The starting design was an antibody Fv, modelled against a GFA family protein from Parvibaculum sp.

Target sequence: MTVPFSGGCQCGAVRYEVSAEPLAVFLCHCRACQYESAGGPSVVVMVPEPAFKMTGTPKGHTVIADSGTPTTRCFCGECGTPLFGKPSGDFPFVMLRAGSMDDASWLKPHSTIWVSSAQPWAAISDDIPRFEGNPVM

Starting design: VH: QVQLQQSGPELVRPGASVKISCKASGYTYFFEPLNWVKQRPGQGLEWIGWIIAFDDVTKYNEKFKGKATLTVDKSSSTAFMQLSSLTSEDSAVYFCATRQTGSGEYWGQGTTVTVSS VL: DIVMTQAAFSNPVTLGTSASISCRSSKSAKQFFNVVPLYWYLQRPGQSPQLLIYRASNLESGVPDRFSGSGSGTDFALRISRVEAEDVGVYYCGQYEDGTLTFGTGTKLELK

Predicted starting complex, target first:
């Protein structure tokens, strides 16, 4: 059962619920994801913004993502859990971090992206499409 | 519905500073940039910069670095732009604008700044 | 630095006929899941700009469906299928790139 699904930070101060299926699930190796996750890849779950509801107040920091889009990275200020990224402008998505989901076991990655910046020690499967940067389609 | 209400016209002297405001009502998310745009009489639109209220991050057009300073007061849902060291080149109408995903794009009515001796 | 070029005037049009306004960017618009950050605005005399088209081809809510947008890469166009008097004004394209917004030079729509 994938909808609705929920998540939040480890301490419970920030919670969310999503009322739609993910549009895509990426294994992202961009440098921004590496900084945020302290590793790579980051498992990123793209959901429609209108389907995303949140309680609690995260902290955030806006960076220019490797794609060039300003993205606010949200995390719990009490426990540090990374929660989601929100691209600014006309991008109607919330980019969840799968580690914040209550149950992420049903996720099926669609592609590996930003392989051009992947660290040499990162395992990258041949079972799904790879992209040097953002997926084209 | 989102509305952006800007402060009234300003008549200022060269070398002075001016601070104009843009008050948002009906605004439900602070993740979207609030943009400021300049338009001199009879001329086109020129982007000055944006501010994201959630974390106060700003981005400026290089031409306006040192000229414009963007801030926001979250408690009053009001964004501000300060223009410093005014010259006649700063005489223009200044707009604020923001796009709210799922709702549309909204523009303030414009604030006329006139720099004269 | 991105430069967005538009002709200063459209070809004059008769009410009820079609018009097309072009916009050329010096840098190809980046895309992600068919999001092309290219926008069309109308500014009527004495008014704030009004968004007509977002993401190159999507009609903004409340804008008449006689407006349409097309194009990709560096070349974009706004089409008005049946020009009305209220369509007179200056049309701007805008491109969002690397956290910055660049407006085109503006095209004034004229009636014969």
């Amino acid at each position: 059962m994938t909808v609705p699904f929920s998540g939040g930070c480890q301490c419970g101060a920030v919670r969310y619920e999503v009322s739609a299926e993910p549009l895509a699930v990426f294994l992202c190796h961009c440098r921004a994801c590496q900084y945020e996750s302290a590793g790579g890849p980051s498992v990123v779950v793209m959901v429609p913004e209108p389907a995303f509801k949140m309680t609690g107040t995260p902290k955030g920091h806006t960076v220019i993502a490797d794609s060039g889009t300003p993205t606010t990275r949200c995390f719990c200020g009490e426990c540090g859990t990374p929660l989601f990224g929100k691209p600014s402008g006309d991008f109607p998505f919330v980019m969840l971090r799968a580690g914040s989901m209550d149950d992420a076991s049903w996720l099926k990655p669609h592609s590996t992206i930003w392989v051009s910046s992947a660290q040499p020690w990162a395992a990258i499967s041949d079972d799904i499409p790879r992209f040097e940067g953002n997926p084209v389609m | 519905q989102v509305q952006l209400q800007q402060s009234g016209p300003e008549l200022v002297r060269p070398g002075a500073s001016v601070k104009i405001s843009c008050k948002a009502s009906g605004y439900t998310y602070f993740f979207e940039p609030l943009n400021w745009v300049k338009q001199r009489p009879g001329q086109g639109l020129e982007w000055i910069g944006w501010i994201i209220a959630f974390d106060d991050v700003t981005k400026y057009n290089e031409k306006f670095k040192g000229k414009a300073t963007l801030t926001v007061d979250k408690s009053s849902s009001t964004a501000f732009m300060q223009l410093s060291s005014l010259t006649s080149e700063d005489s223009a109408v200044y707009f604020c604008a923001t796009r709210q995903t799922g709702s549309g794009e909204y523009w303030g009515q414009g604030t006329t700044v006139t720099v004269s001796s | 630095d991105i430069v967005m070029t538009q002709a200063a005037f459209s070809n004059p049009v008769t009410l009820g006929t079609s018009a097309s306004i072009s916009c050329r960017s010096s840098k190809s618009a980046k895309q992600f899941f068919n999001v092309v950050p290219l926008y069309w605005y109308l500014q009527r005399p004495g008014q704030s700009p009004q968004l007509l088209i977002y993401r190159a081809s999507n009609l903004e809510s409340g804008v008449p469906d006689r407006f349409s947008g097309s194009g990709s890469g560096t070349d974009f166009a706004l089409r008005i299928s049946r020009v009305e008097a209220e369509d007179v004004g200056v049309y701007y394209c805008g491109q969002y790139e690397d956290g910055t917004l660049t407006f085109g030079t503006g095209t004034k729509l004229e009636l014969k």

HC and LC mark the antibody's heavy and light chains, each numbered sequentially, and residues without a prefix belong to the target. Every structure and outcome here was computed, and none was measured.

The heavy chain lay along the target's strands, with HC F54 against P58 to G60 and HC D55 hydrogen-bonded to T62. HC E32 formed a salt bridge with K86, while HC R99 and LC R55 both paired with D90, in a target loop. The first light-chain loop reached a greasy patch around F26, M46 and F91. Each mutant was built on the best design so far, the incumbent, and compared with it.

## Mutant 1: LC Y54D and LC Y96G

LC Y54, in the framework, grazed D90, and LC Y96 rested on P70. The mutant was predicted to underperform the incumbent. It had no reliable pose. Glycine may have left a gap at P70, or the new aspartate may have repelled D90.

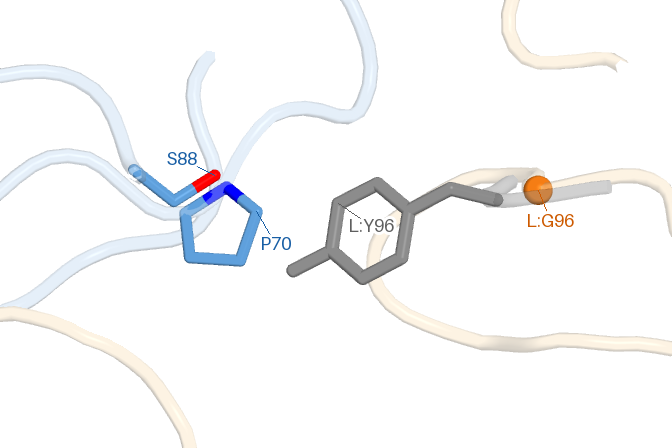
LC Y96G near P70 and S88, with the old side chain gray, the new one orange and target residues blue. Dashes in these pictures mark polar contacts in a single prediction; the text goes by what most predictions agree on, which may be fewer bonds.

## Mutant 2: HC Y29W and HC D55A

HC Y29 only brushed E49, whereas HC D55 lay against H61 and hydrogen-bonded to both the backbone and side chain of T62. The predicted effect on binding was negative. No dependable pose emerged. Alanine cannot make those side-chain hydrogen bonds, which made it the likelier cause.

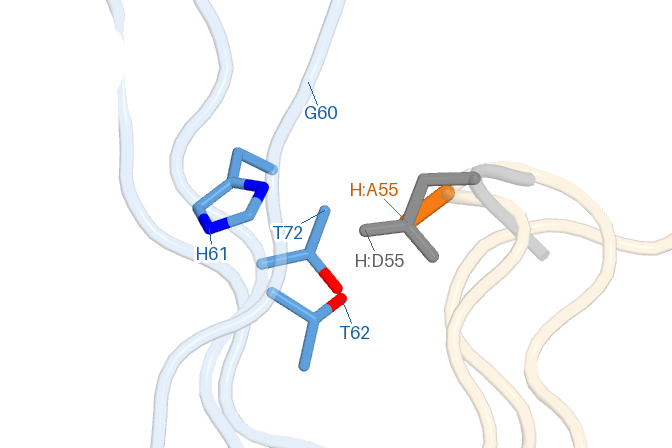
HC D55A, laid onto the earlier pose, beside G60, H61, T62 and T72.

## Mutant 3: HC F31T and HC V57L

HC F31 covered T72, C74, F84 and K86, and HC V57 touched T62. Together, the replacements impaired predicted binding. The model could not place this mutant with confidence. Leucine may have crowded T62, though the pairing left the cause open.

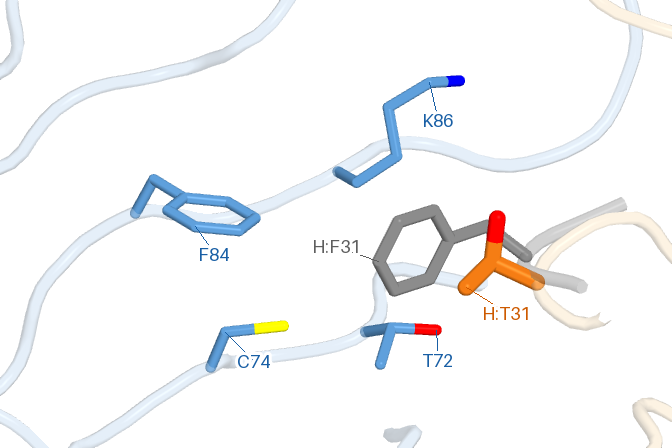
HC F31T, laid onto the earlier pose, with T72, C74, F84 and K86.

## Mutant 4: HC G102S and LC P37L

Neither HC G102 nor LC P37 had a steady hold on the target. This mutant was predicted to outperform the incumbent by a wide margin, and both replacements were carried forward. HC S102 made no lasting contact, but LC L37 settled against D90 and F91. Nearby, LC F32 reached F93, and LC V35 and LC R55 reached P92. Leucine plausibly filled space beside the target loop, although the serine may have helped indirectly.

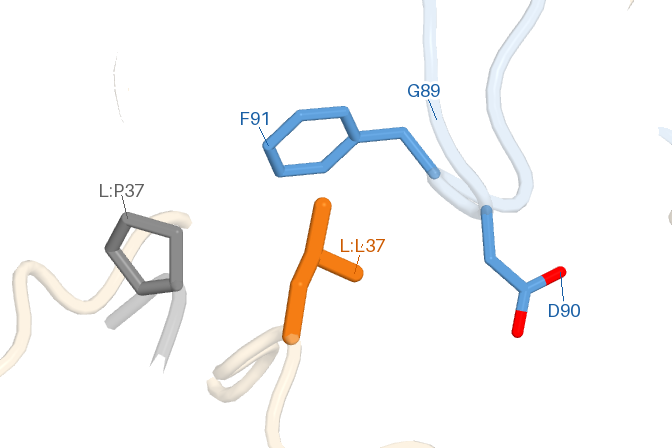
LC P37L beside G89, D90 and F91.

## Mutant 5: HC R99Y and LC F33I

HC R99 was salt-bridged to D90, and LC F33 lay across A24, F26, M46 and F93. The computed effect was strongly negative. The pose became uncertain. Losing a positive charge at D90 and an aromatic ring on the greasy patch could each have contributed.

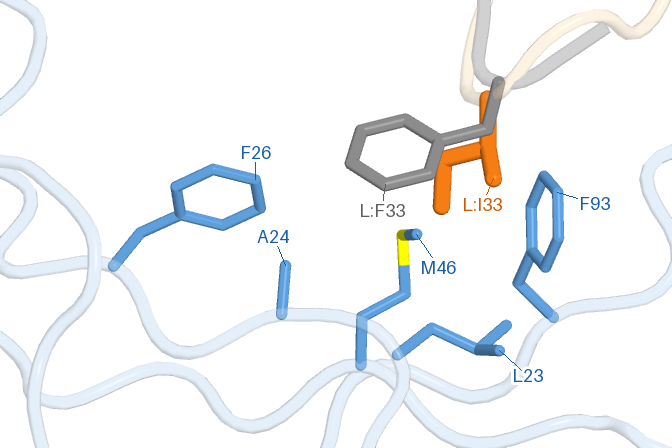
LC F33I, laid onto the earlier pose, among L23, A24, F26, M46 and F93.

## Mutant 6: HC E32D and LC L37N

HC E32 paired with K86, and LC L37 leaned on D90 and F91. In the model, these replacements impaired binding. The shorter HC D32 lost the salt bridge. LC N37 gained a hydrogen bond to the D90 backbone but let go of F91. Both reach toward K86 and nonpolar contact with F91 may have mattered.

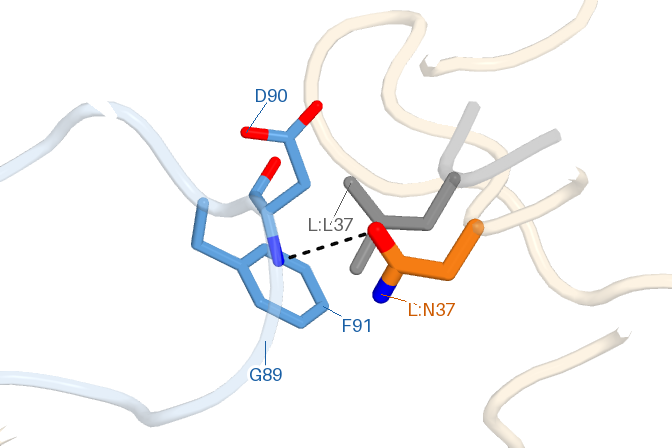
LC L37N with G89, D90 and F91.

## Mutant 7: HC P33L and HC D55L

HC P33 by now only skimmed S88 and G89, while HC D55 kept its hydrogen bonds to T62. The mutant's predicted binding fell far below the incumbent's. No convincing pose was found. Leucine matches aspartate roughly in shape but lacks its polar tip, and removing the proline may also have loosened the first heavy-chain loop.

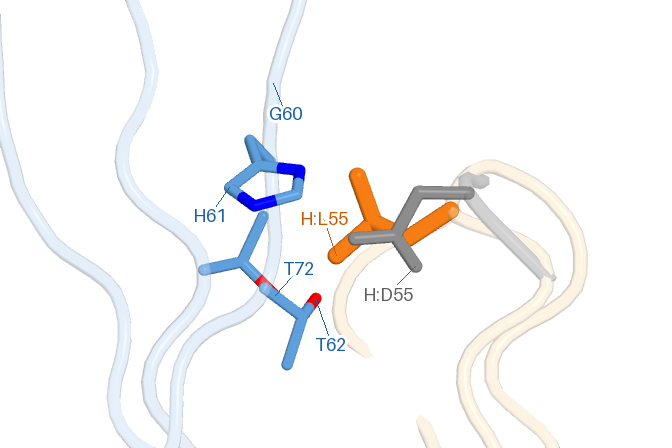
HC D55L, laid onto the earlier pose, near G60, H61, T62 and T72.

## Mutant 8: HC R99S and LC R55H

Both arginines formed salt bridges with D90, and LC R55 also bonded to its backbone and touched P92. The expected effect on binding was strongly negative. The complex could not be modelled reliably. Serine and a mostly neutral histidine probably left D90 without a countercharge.

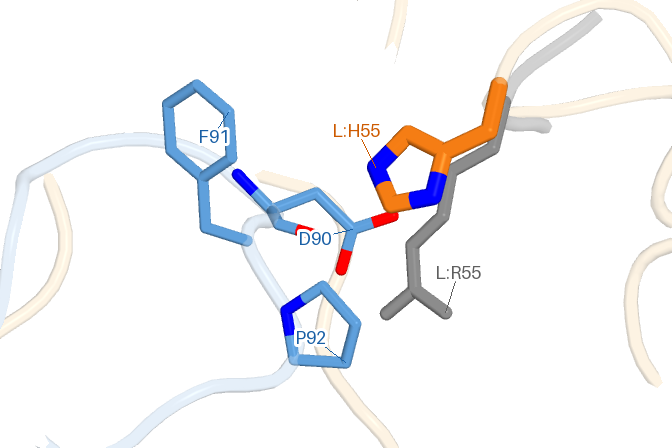
LC R55H, laid onto the earlier pose, with D90, F91 and P92.

## Mutant 9: HC F31T and HC F54L

HC F31 sat on T72 and C74, and HC F54 on K59, G60 and T72. The pair improved predicted binding and became part of the incumbent. HC T31 kept T72, HC L54 kept K59 and G60, and HC D55 shifted its packing toward G60. Smaller side chains may have seated better on these strands, though the contacts alone did not explain the gain. HC F31T had also been in mutant 3, so its partner or its background evidently mattered.

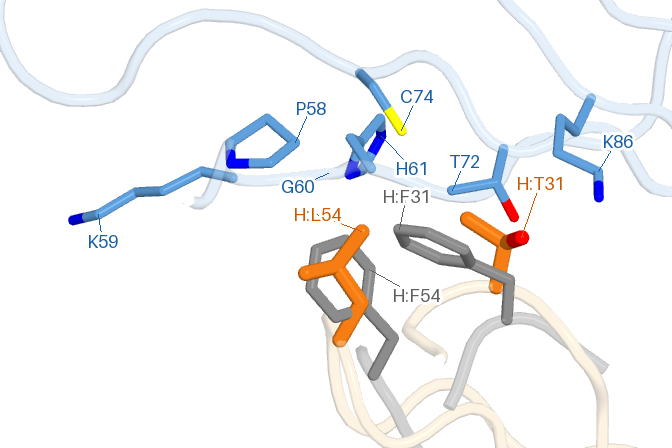
HC F54L and HC F31T against P58 to H61, T72, C74 and K86.

## Mutant 10: HC V57I and LC F33M

HC V57 touched T62, and LC F33 spanned F26, M46, F93, P135 and M137. The mutant was expected to underperform the incumbent. HC I57 still met T62, but LC M33 lost F26 and P135. A flexible chain probably covered this broad patch less well than a flat ring.

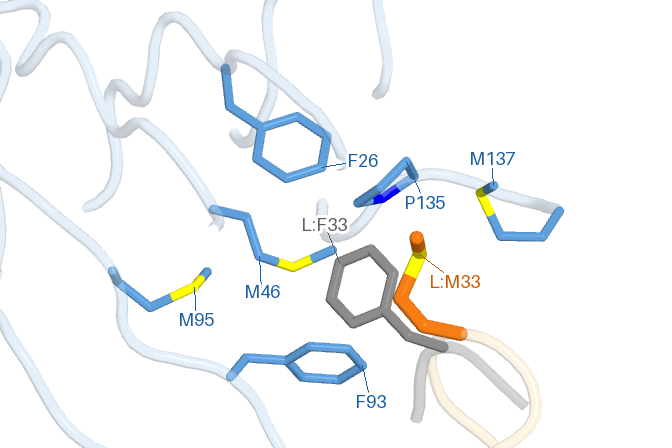
LC F33M among F26, M46, F93, M95, P135 and M137.

## Mutant 11: HC T101K and LC F33I

HC T101 lay against E49 and hydrogen-bonded to D90, while LC F33 covered the greasy patch. The modelled effect on binding was negative. HC K101 reached the F91 backbone, but gave up the bond to D90 and brought its charge close to K86. LC I33 held only M46 and M137. Repulsion and reduced coverage were both plausible causes.

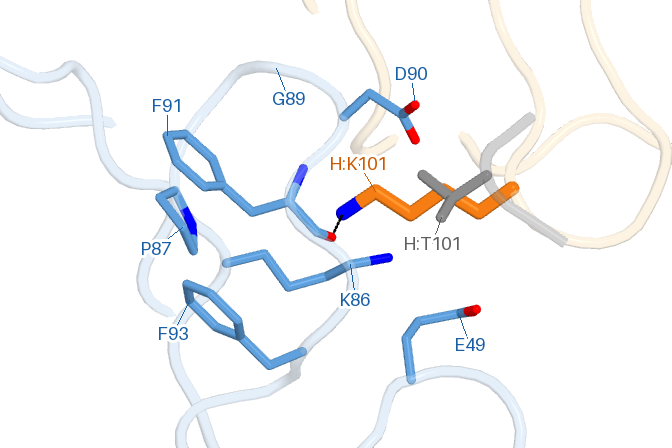
HC T101K with E49, K86, P87, G89, D90, F91 and F93.

## Mutant 12: HC E32L and HC D55E

HC E32 held K86, and HC D55 bonded to T62 while resting on G60 and H61. These replacements sharply impaired predicted binding. HC L32 merely grazed K86. HC E55 bonded to the H61 and T62 backbone but lost the T62 side chain, and HC W50 left P70. The missing salt bridge probably hurt, and the longer acid may also have fitted poorly.

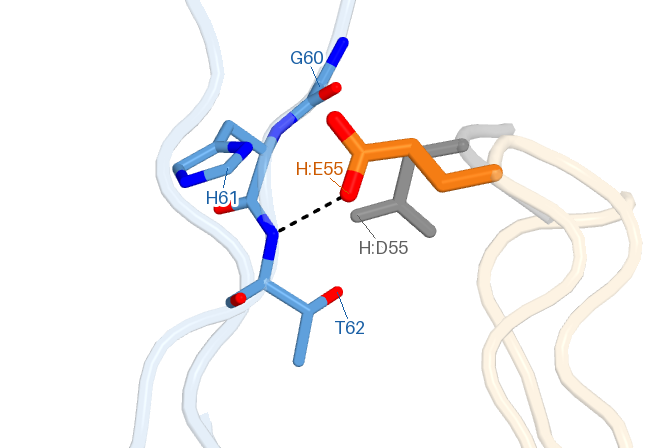
HC D55E beside G60, H61 and T62.

## Mutant 13: LC L37A and LC Y96V

LC L37 covered G89 to F91, and LC Y96 now lay against S88 and G89, hydrogen-bonding to S88. Computed binding fell below the incumbent's. Each smaller residue touched only D90, suggesting that the target loop needed more bulk alongside it, and perhaps the tyrosine hydroxyl.

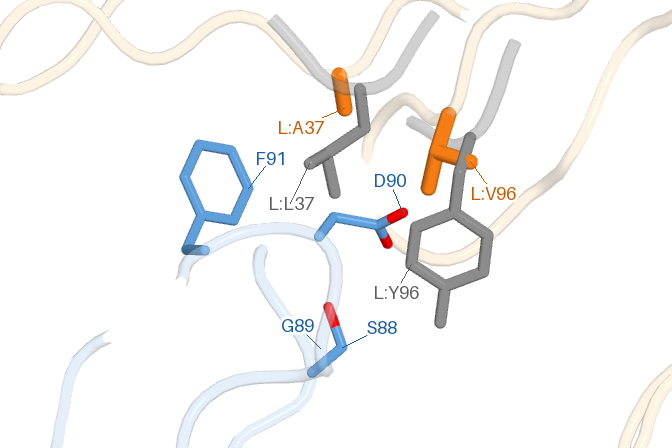
LC L37A and LC Y96V along S88, G89, D90 and F91.

## Mutant 14: HC V57A and LC F32Y

HC V57 rested on T62, and LC F32 on F91 and M95. The predicted effect was positive, and both replacements were kept. HC A57 still touched T62, while LC Y32 lay against T69, P87, F91 and F93. LC F33 added M95 and N134, and LC K30 bonded to the S67 backbone. Tyrosine may have suited this partly polar edge and reseated the light-chain loop, though its share could not be separated from the alanine's.

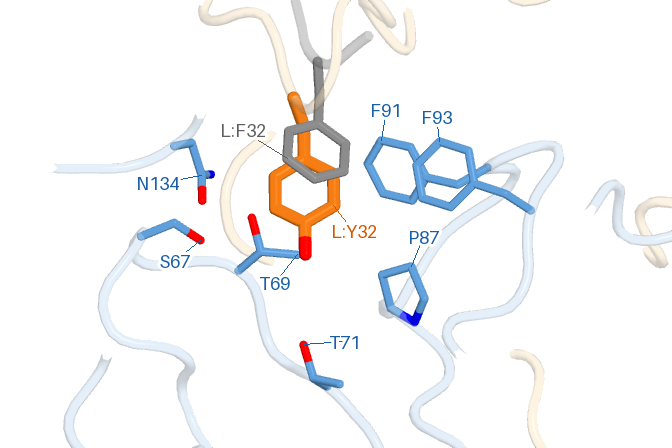
LC F32Y with S67, T69, T71, P87, F91, F93 and N134.

## Mutant 15: LC R55I and LC D98Y

LC R55 gripped D90 through a salt bridge and a backbone hydrogen bond, and LC D98 touched G68. The replacements greatly impaired modelled binding. The pose moved, both new residues made only faint contact, and HC T101 lost its bond to D90. Removing the arginine probably loosened the hold on that loop, though the bulky tyrosine may have contributed.

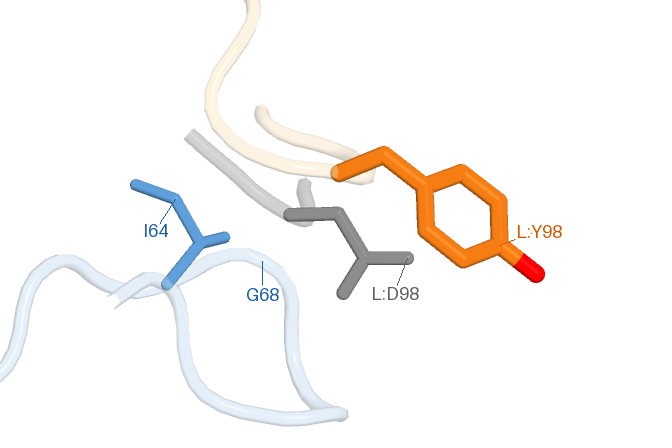
LC D98Y near I64 and G68, with the old binder laid onto the new pose.

## Mutant 16: HC Y29G and LC F33D

HC Y29 had no stable contact, whereas LC F33 stretched from F26 and M46 to M137. The mutant was predicted to underperform the incumbent. HC G29 stayed clear of the target, and LC D33 just brushed N134. The antibody shifted, and HC R99 lost its salt bridge. A charged group was probably a poor match for so nonpolar a surface.

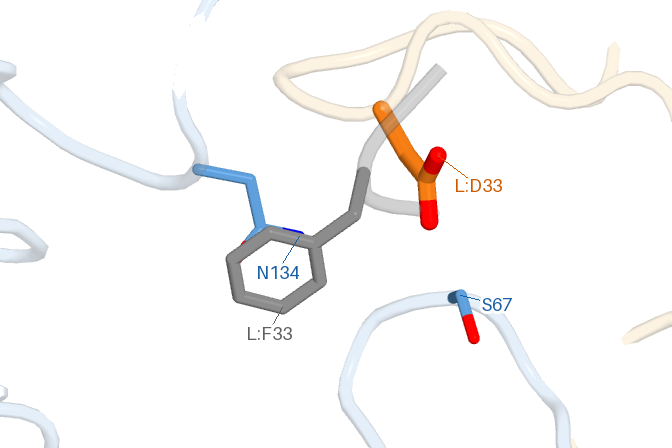
LC F33D near S67 and N134, with the old binder laid onto the new pose.

## Mutant 17: HC D55E and LC Y54F

HC D55 was hydrogen-bonded to T62, and LC Y54 grazed D90. The computed effect on binding was strongly negative. Yet HC E55 kept the bonds to T62, and LC F54 still grazed D90, so the contacts did not explain the drop. Both mutants carrying HC D55E fared badly, hinting that side-chain length mattered there.

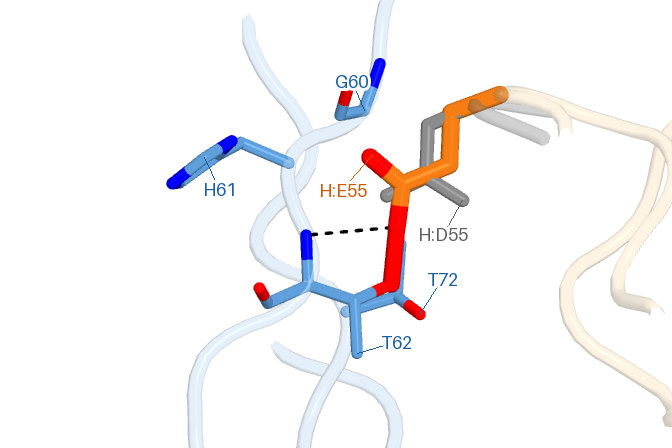
HC D55E with G60, H61, T62 and T72.

## What the predictions favored

The best design was mutant 14, which had a confidently modelled interface and was predicted to bind far better than the start. It carried HC F31T, F54L, V57A and G102S, together with LC F32Y and P37L.

Final design: VH: QVQLQQSGPELVRPGASVKISCKASGYTYFTEPLNWVKQRPGQGLEWIGWIIALDDATKYNEKFKGKATLTVDKSSSTAFMQLSSLTSEDSAVYFCATRQTSSGEYWGQGTTVTVSS VL: DIVMTQAAFSNPVTLGTSASISCRSSKSAKQYFNVVLLYWYLQRPGQSPQLLIYRASNLESGVPDRFSGSGSGTDFALRISRVEAEDVGVYYCGQYEDGTLTFGTGTKLELK

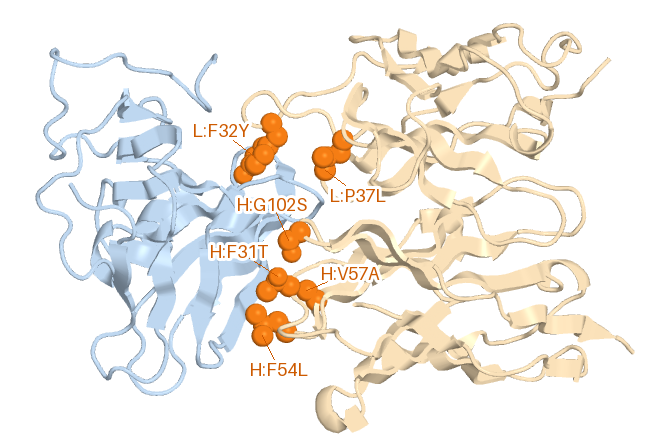
The final complex, with the target pale blue, the binder pale orange and side chains that differ from the start as orange spheres.

Because replacements came in pairs, the preferences at single positions remained inferences. At the target loop, the predictions favored surrounding D90 with arginines at HC 99 and LC 55 and a small hydrogen-bonding threonine at HC 101. They also favored leucine at LC 37 against F91, and tyrosine at LC 96 against S88.

On the nonpolar patch, they favored aromatic rings: phenylalanine at LC 33 across F26, M46, F93 and M137, with tyrosine beside it at LC 32. Along the strands, they favored glutamate at HC 32, long enough to reach K86, and aspartate at HC 55 for T62, with modest side chains at HC 31, 54 and 57.

The changes to avoid, by these predictions, were stripping positive charge from around D90, placing lysine near K86, replacing either heavy-chain acid even with the other acid, and trading the ring at LC 33 for an aliphatic or charged side chain.